User: The target is an SH3b domain-containing protein from Planktothrix.

Target sequence: MRLIITHTTLLKLRPVDSSALTEAQKINFPVGSRLILSSYEDHNPDHYKLTLVASLGSGNDKSMVWYVYKPHGLVVLSDREFATVNLSTDTNLNVRSSPHVVSDNVIYKIPNHVGVELIECCFNQQLWWLGKPLGDDKKAYGWMSAKYLNLYTPEGCSM

Starting binder: SMKEETERALVILRDILLDMRYQALQTLTDATHKAFREGTPESKRELFEAFLTFKAVKAAHEATEAAIERVRAQ

Computed backbone of the complex, before any changes:
């Protein structure tokens, strides 16, 4: 699920006029920005309540929950992609905080043959998928190399 | 009604885009494995093109789903 920013706007910690907020309680997003949501609510006539897949902000104002002026955002519903971990050896797949290989960005590992849900992909020297183990509410979303994933089409067939 | 006609047209478009999305996903999956297996500049270019196609079709499909929800909410 994504929010597409259709007009340059602010994400806010509270669903109020921006003049009632400090600079740390609002974040500017230019038109064309895309935000990955875990959920959203039609909170009031003017704002969506957004639950992001990762925190924004800093210090005491760090939060996964932000508000956006409804006319400035388009919520796009997406079907999740699904895959299994497919390593050539019986080892574990690294799940990373960023879509590139560095030694200090591995946040956890997934055993071979485990099912994953995927919500986004990006290209950085190779294809990366953002996801987590199926049915594991305690795991954060992280980036995995597409090299080690066997993706499924809907209904398990190559339509 | 105008609402019903608009919704019907969007549903037809959504179904077309959903089929295109899954075809693009299959192409992307195949290009991923080919680029890993071969590692040539051509196979990497094909992977990048498949990635761009998938992202474009996925975005169009998702935008159409959102448009349907907005029409239904009117």
């Amino acid at each position: 699920m994504r929010l597409i920013i259709t007009h340059t706007t602010l994400l806010k910690l509270r669903p109020v006029d921006s003049s009632a907020l400090t600079e740390a309680q609002k974040i500017n997003f230019p038109v064309g920005s895309r935000l990955i949501l875990s959920s959203y609510e039609d909170h009031n006539p003017d704002h969506y309540k957004l639950t992001l897949v990762a925190s924004l902000g800093s210090g005491n104002d760090k939060s996964m929950v932000w508000y956006v002026y409804k006319p400035h955002g388009l919520v796009v519903l997406s079907d999740r992609e699904f895959a299994t971990v497919n390593l050539s050896t019986d080892t574990n797949l690294n799940v990373r905080s960023s879509p590139h290989v560095v030694s200090d960005n591995v946040i956890y590992k997934i055993p071979n043959h485990v099912g994953v849900e995927l919500i986004e992909c990006c290209f950085n020297q190779q294809l990366w998928w953002l996801g987590k183990p199926l049915g594991d509410d305690k795991k954060a979303y992280g980036w995995m190399s597409a090299k080690y994933l066997n993706l499924y089409t809907p209904e398990g067939c190559s339509m | 009604s105008m609402k019903e006609e608009t919704e019907r047209a969007l549903v037809i478009l959504r179904d077309i885009l959903l089929d295109m999305r899954y075809q693009a996903l299959q192409t992307l999956t195949d290009a991923t494995h080919k680029a890993f297996r071969e590692g040539t500049p051509e196979s990497k270019r094909e992977l990048f093109e498949a990635f761009l196609t998938f992202k474009a079709v996925k975005a169009a499909h998702e935008a159409t789903e959102a448009a349907i929800e907005r029409v239904r909410a009117q």

Every structure and binding outcome here is computed rather than measured. What does the binder swap Gln26→Ser do?

Advisor: Gln26→Ser is predicted to bind about as well as the start. Either side chain, on helix 1, only grazes the target's Thr153, so there seems little to lose. The binder's Phe36 picks up a contact with target Gln126, but the start remains the incumbent.

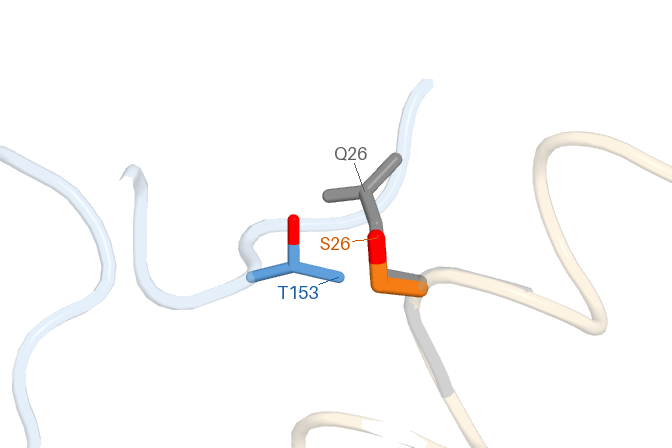
Gln26→Ser near target Thr153, with the old side chain gray, the new one orange and the target blue. The close-ups each come from a single predicted structure, whose polar contacts are dashed; a bond that most other predictions lack is treated as absent in the text.

User: What about Arg21→Leu?

Advisor: This candidate is predicted to bind far worse. Arg21, on helix 1, forms a salt bridge with the target's Glu81, whereas uncharged leucine finds no lasting partner. The binder shifts and its Leu25 leaves target Trp129, suggesting that the bridge also helps position the helix.

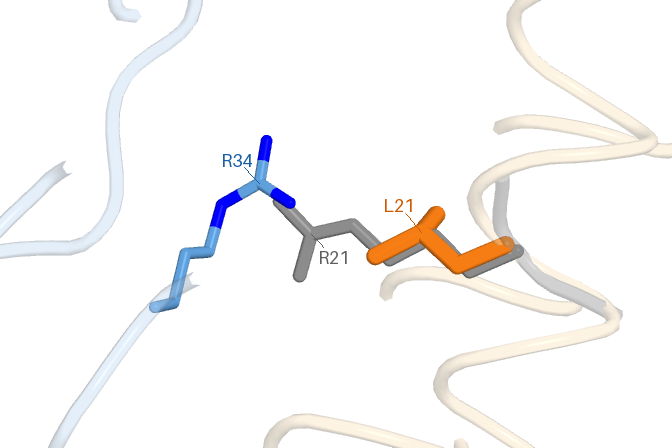
Arg21→Leu, overlaid on the new pose, with target Arg34.

User: And Arg21→Glu?

Advisor: Predicted binding is again far worse. No reliable placement emerges for the binder, so its contacts are unknown, but a negative charge facing the target's Glu81 would plausibly turn attraction into repulsion.

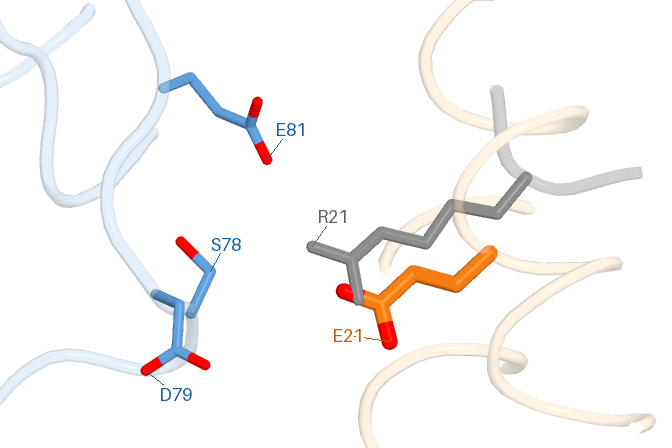
Arg21→Glu with target Ser78, Asp79 and Glu81.

User: How does Phe54→Ile fare?

Advisor: It is predicted to bind far worse. Phe54, on helix 2, rests against the target's Cys121 and Trp129, and with isoleucine the binding arrangement becomes uncertain. A shorter, branched side chain probably cannot cover the surface that the flat ring does.

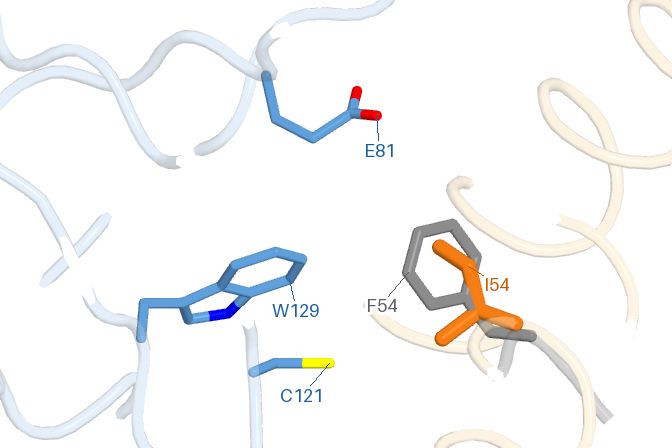
Phe54→Ile, laid onto the earlier pose, with target Glu81, Cys121 and Trp129.

User: What happens with Lys58→Tyr?

Advisor: The prediction is far worse binding. Lys58, on helix 2, only brushes the target's Ile119, yet the tyrosine candidate cannot be placed with confidence. That light contact does not explain so large a loss.

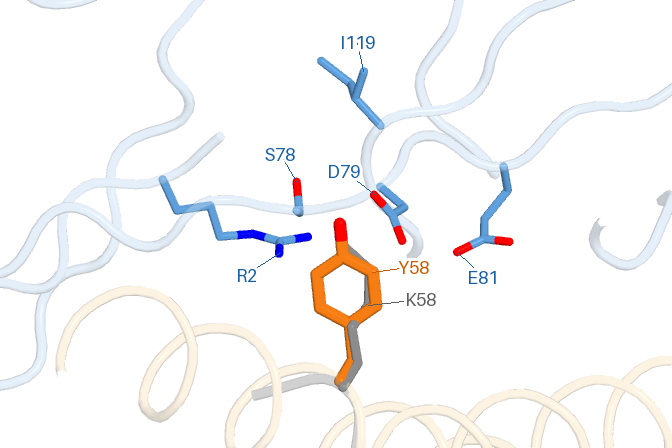
Lys58→Tyr, laid onto the earlier pose, with target residues including Asp79, Glu81 and Ile119.

User: And Phe51→Leu?

Advisor: It too is predicted to bind far worse, leaving the start as the incumbent. Phe51, on helix 2, nestles among the target's Cys121, Cys122, Phe123 and Leu127, while the leucine version yields no trustworthy pose. This nonpolar patch appears to need the ring's breadth as well as its hydrophobicity.

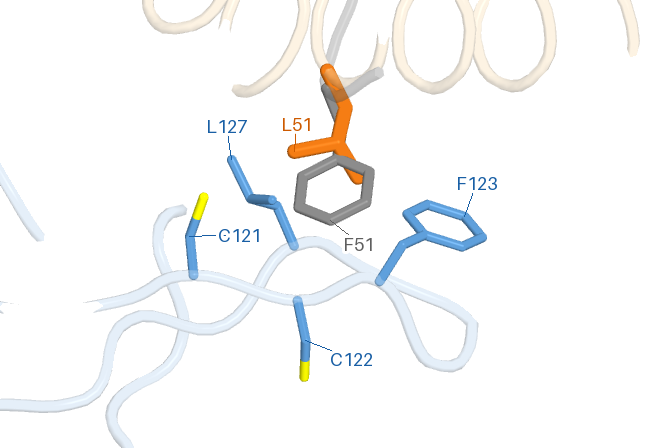
Phe51→Leu with target Cys121, Cys122, Phe123 and Leu127.

User: What does Phe54→Tyr do?

Advisor: Phe54→Tyr is predicted to bind better and becomes the incumbent. Tyrosine keeps the ring against the target's Cys121 and Trp129 and adds a hydrogen bond to its Glu81. A ring tipped with a hydroxyl seems well suited to a spot where nonpolar surface borders an acid.

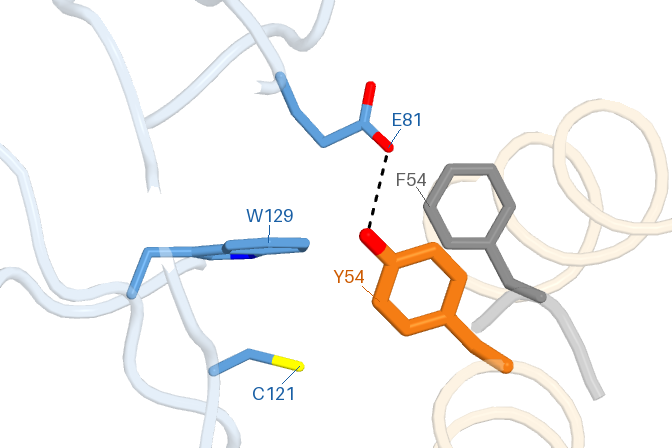
Phe54→Tyr with target Glu81, Cys121 and Trp129.

User: With Tyr54 in place, what about Leu25→Pro?

Advisor: Binding is expected to be far worse. Leu25, on helix 1, lies against the target's Glu81, Trp129 and Leu151, and proline retains only Glu81. The binder moves, its His33 gaining a hydrogen bond to target Asn150 while its Arg21 loses the salt bridge. Proline lacks a backbone amide hydrogen, so it may distort the helix besides removing packing.

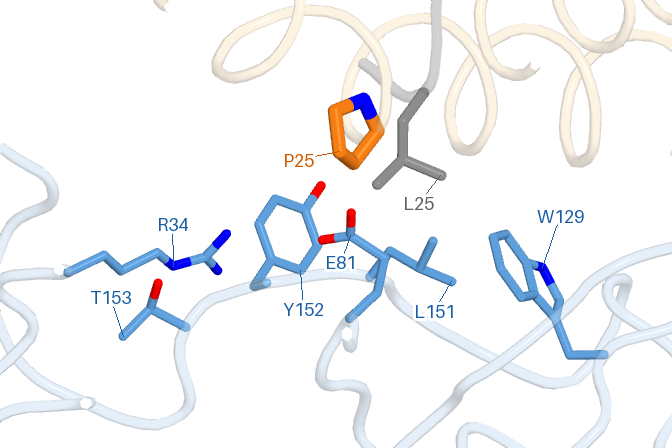
Leu25→Pro with target residues including Glu81, Trp129 and Leu151.

User: And Tyr54→Arg?

Advisor: That swap is predicted to bind far worse. Arginine forms a salt bridge with the target's Glu81 and still touches Trp129, but gives up Cys121. The binder's Lys55 also loses its salt bridge to target Glu120 and its hydrogen bond to the Cys121 backbone. The new charge pair apparently cannot repay those losses.

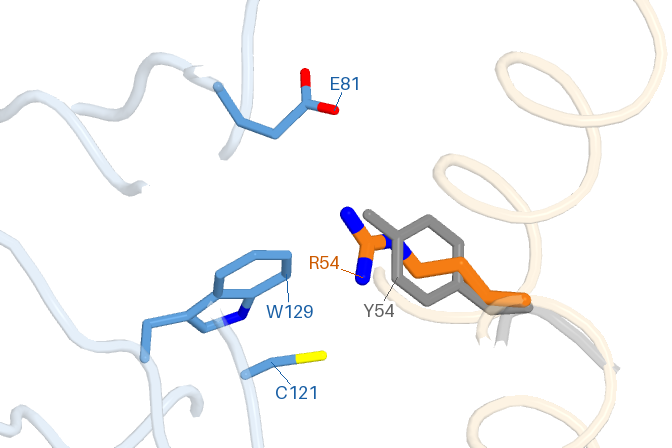
Tyr54→Arg, overlaid on the new pose, with target Glu81, Cys121 and Trp129.

User: How does Leu18→Gln compare?

Advisor: Predicted binding is about the same, so the incumbent stays. Leu18, on helix 1, has no consistent partner, and glutamine merely skims the target's Ile36, which fits a position at the edge of the interface.

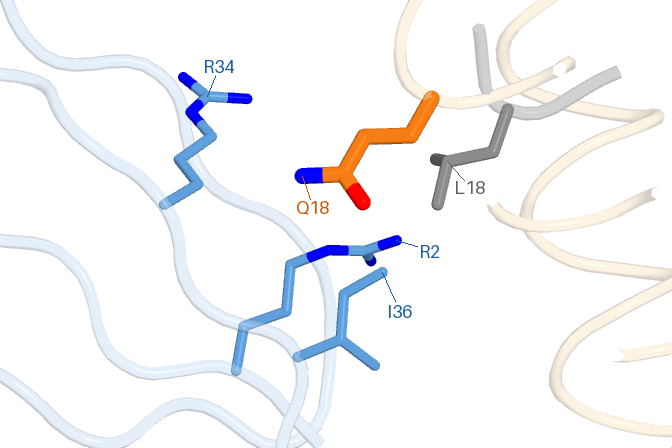
Leu18→Gln with target Arg2, Arg34 and Ile36.

User: What about Leu25→Trp?

Advisor: It is predicted to bind far worse. Tryptophan keeps leucine's partners, reaches the target's Tyr152 and Thr153, and hydrogen-bonds to the Tyr152 backbone, while binder Lys58 gains a salt bridge with target Glu120. These additions do not explain the decline. The pose shifts, however, so the bulky ring may force a poorer overall fit.

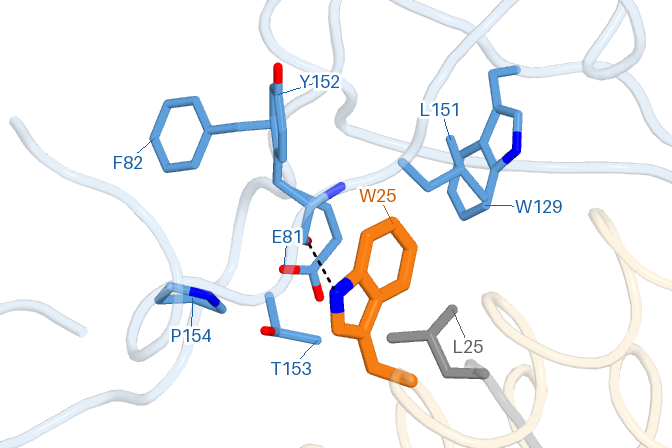
Leu25→Trp with target residues including Glu81, Trp129, Leu151, Tyr152 and Thr153.

User: And Gln26→Asn?

Advisor: The prediction is essentially unchanged, and the swap is not kept. In the incumbent, Gln26 touches the target's Thr153 and hydrogen-bonds to it. The shorter asparagine keeps only the touch, suggesting that the bond contributes little.

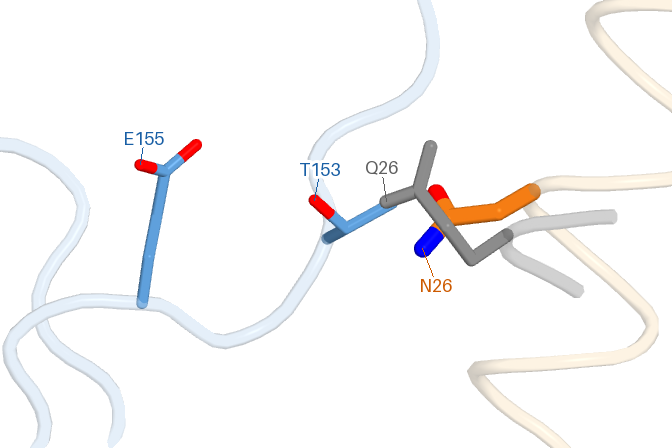
Gln26→Asn with target Thr153 and Glu155.

User: What comes of Leu25→Met?

Advisor: Far worse binding is predicted. Methionine still meets the target's Glu81 and Leu151 but loses Trp129. Taken with proline and tryptophan, this suggests that the site prefers leucine's particular size and branched shape.

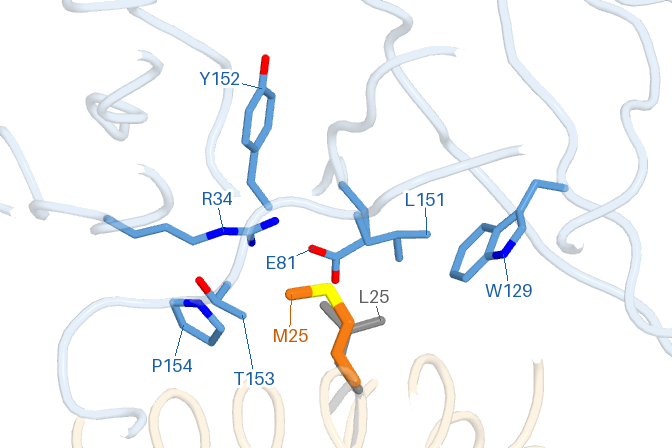
Leu25→Met with target residues including Glu81, Trp129 and Leu151.

User: How about Arg21→Thr?

Advisor: This candidate is predicted to bind worse. Short, neutral threonine loses the salt bridge to the target's Glu81 and makes no stable contact of its own. The binder's Lys58 pairs with Glu81 instead, which may partly compensate.

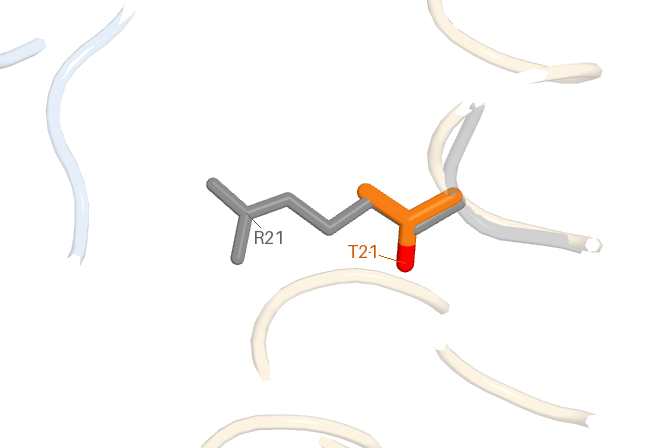
Arg21→Thr, overlaid on the new pose, with no target residue near enough to draw.

User: What does Phe36→Asp do?

Advisor: It is predicted to bind better, so Asp36 joins Tyr54 in the incumbent. Both the old and new side chains, on helix 1, lie against the target's Lys147. An acid plausibly suits that positive neighbor more than a nonpolar ring does, although no salt bridge appears and the contacts alone do not explain the gain.

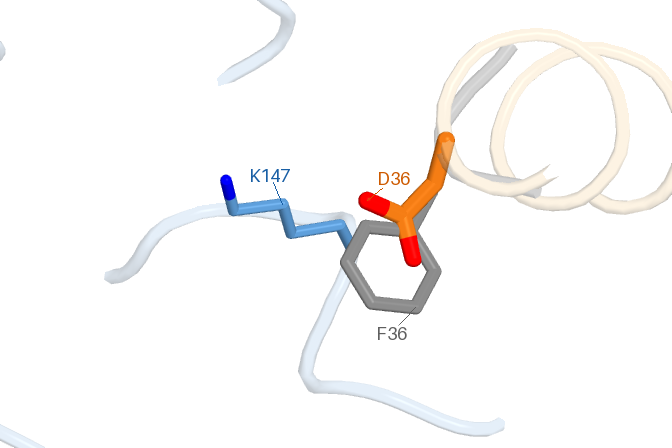
Phe36→Asp, overlaid on the new pose, with target Lys147.

User: And Gln26→Leu?

Advisor: Expected binding stays about level, and Gln26 remains. Leucine touches the target's Thr153 without the hydrogen bond, while binder Arg21 gains one to the backbone of target Asp79. Position 26 again looks tolerant.

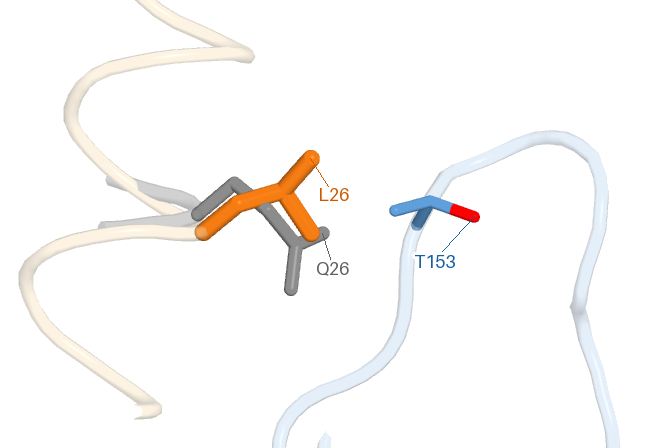
Gln26→Leu with target Thr153.

User: How does Phe51→Leu fare on this incumbent?

Advisor: Here it is predicted to bind worse. Leucine holds on to the target's Phe123 and Leu127 but loses Cys121 and Cys122. Although binder Lys55 settles against Cys121, the smaller side chain seems to leave part of the patch unfilled.

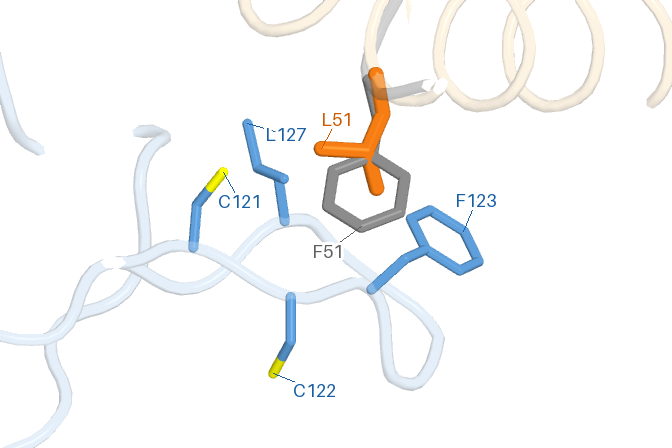
Phe51→Leu, overlaid on the new pose, with target Cys121, Cys122, Phe123 and Leu127.

User: What about Thr29→Phe?

Advisor: Thr29→Phe is predicted to bind better and is carried forward. Thr29, on helix 1, scarcely reaches the target's Leu151, whereas phenylalanine fits against its Ala83, Leu118, Trp129, Leu149, Asn150 and Leu151. The ring probably fills a largely hydrophobic hollow that threonine leaves empty. The pose also adjusts: binder Leu18, Gln26 and Leu28 gain contacts with target Asp79, Leu151 and Trp129, respectively, while binder Tyr22 leaves target Pro154.

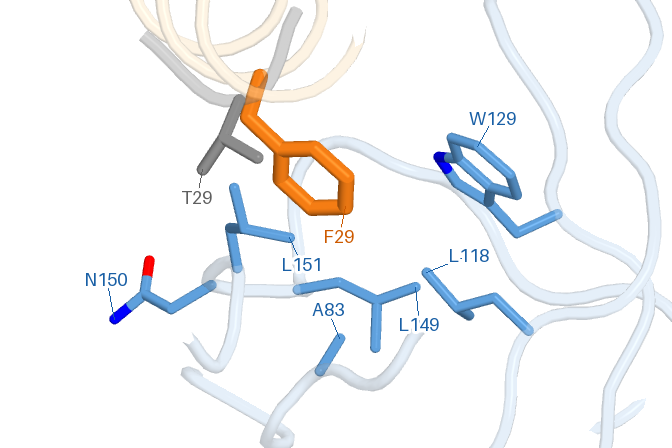
Thr29→Phe with target Ala83, Leu118, Trp129, Leu149, Asn150 and Leu151.

User: Which candidate is best overall?

Advisor: The one carrying Thr29→Phe/Phe36→Asp/Phe54→Tyr, which is predicted to bind far better than the start and has a confidently modelled interface.

Its sequence: SMKEETERALVILRDILLDMRYQALQTLFDATHKADREGTPESKRELFEAFLTYKAVKAAHEATEAAIERVRAQ

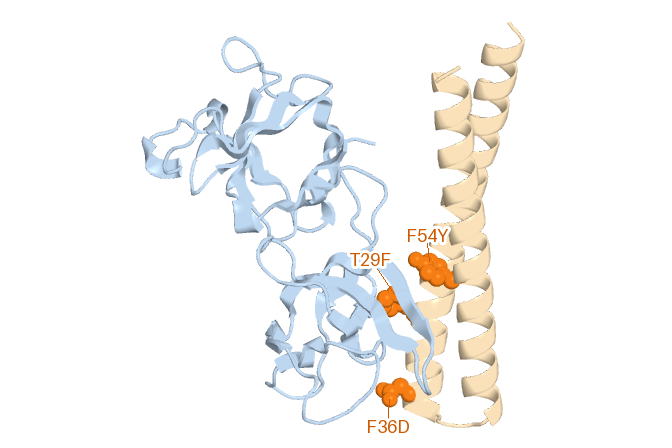
The final complex, with the target pale blue, the binder pale orange and the side chains changed by Thr29→Phe/Phe36→Asp/Phe54→Tyr as orange spheres.

User: So what does this target want from a binder?

Advisor: The predictions favor well-fitted hydrophobic side chains across the target's strands: binder Phe51 on the patch from Cys121 to Leu127, and binder Leu25 and Phe29 against Trp129 and Leu151. The target's Glu81 is best served by a salt bridge from Arg21 and a hydrogen bond from Tyr54, whose ring also covers target Cys121 and Trp129.

Around that core, aspartate is favored over phenylalanine at binder position 36, beside target Lys147. In the final model, binder Lys55 and Lys58 pair with target Glu120 and hydrogen-bond to the neighboring backbone. Binder positions 18 and 26 tolerate the swaps tried, though those precede Phe29 and its change of pose.

The predictions disfavor removing or reversing the binder's charge at 21, losing the aromatic ring at 51 or 54, placing tyrosine at 58, and replacing Leu25 with proline, methionine or tryptophan, even when the replacement touches more of the target.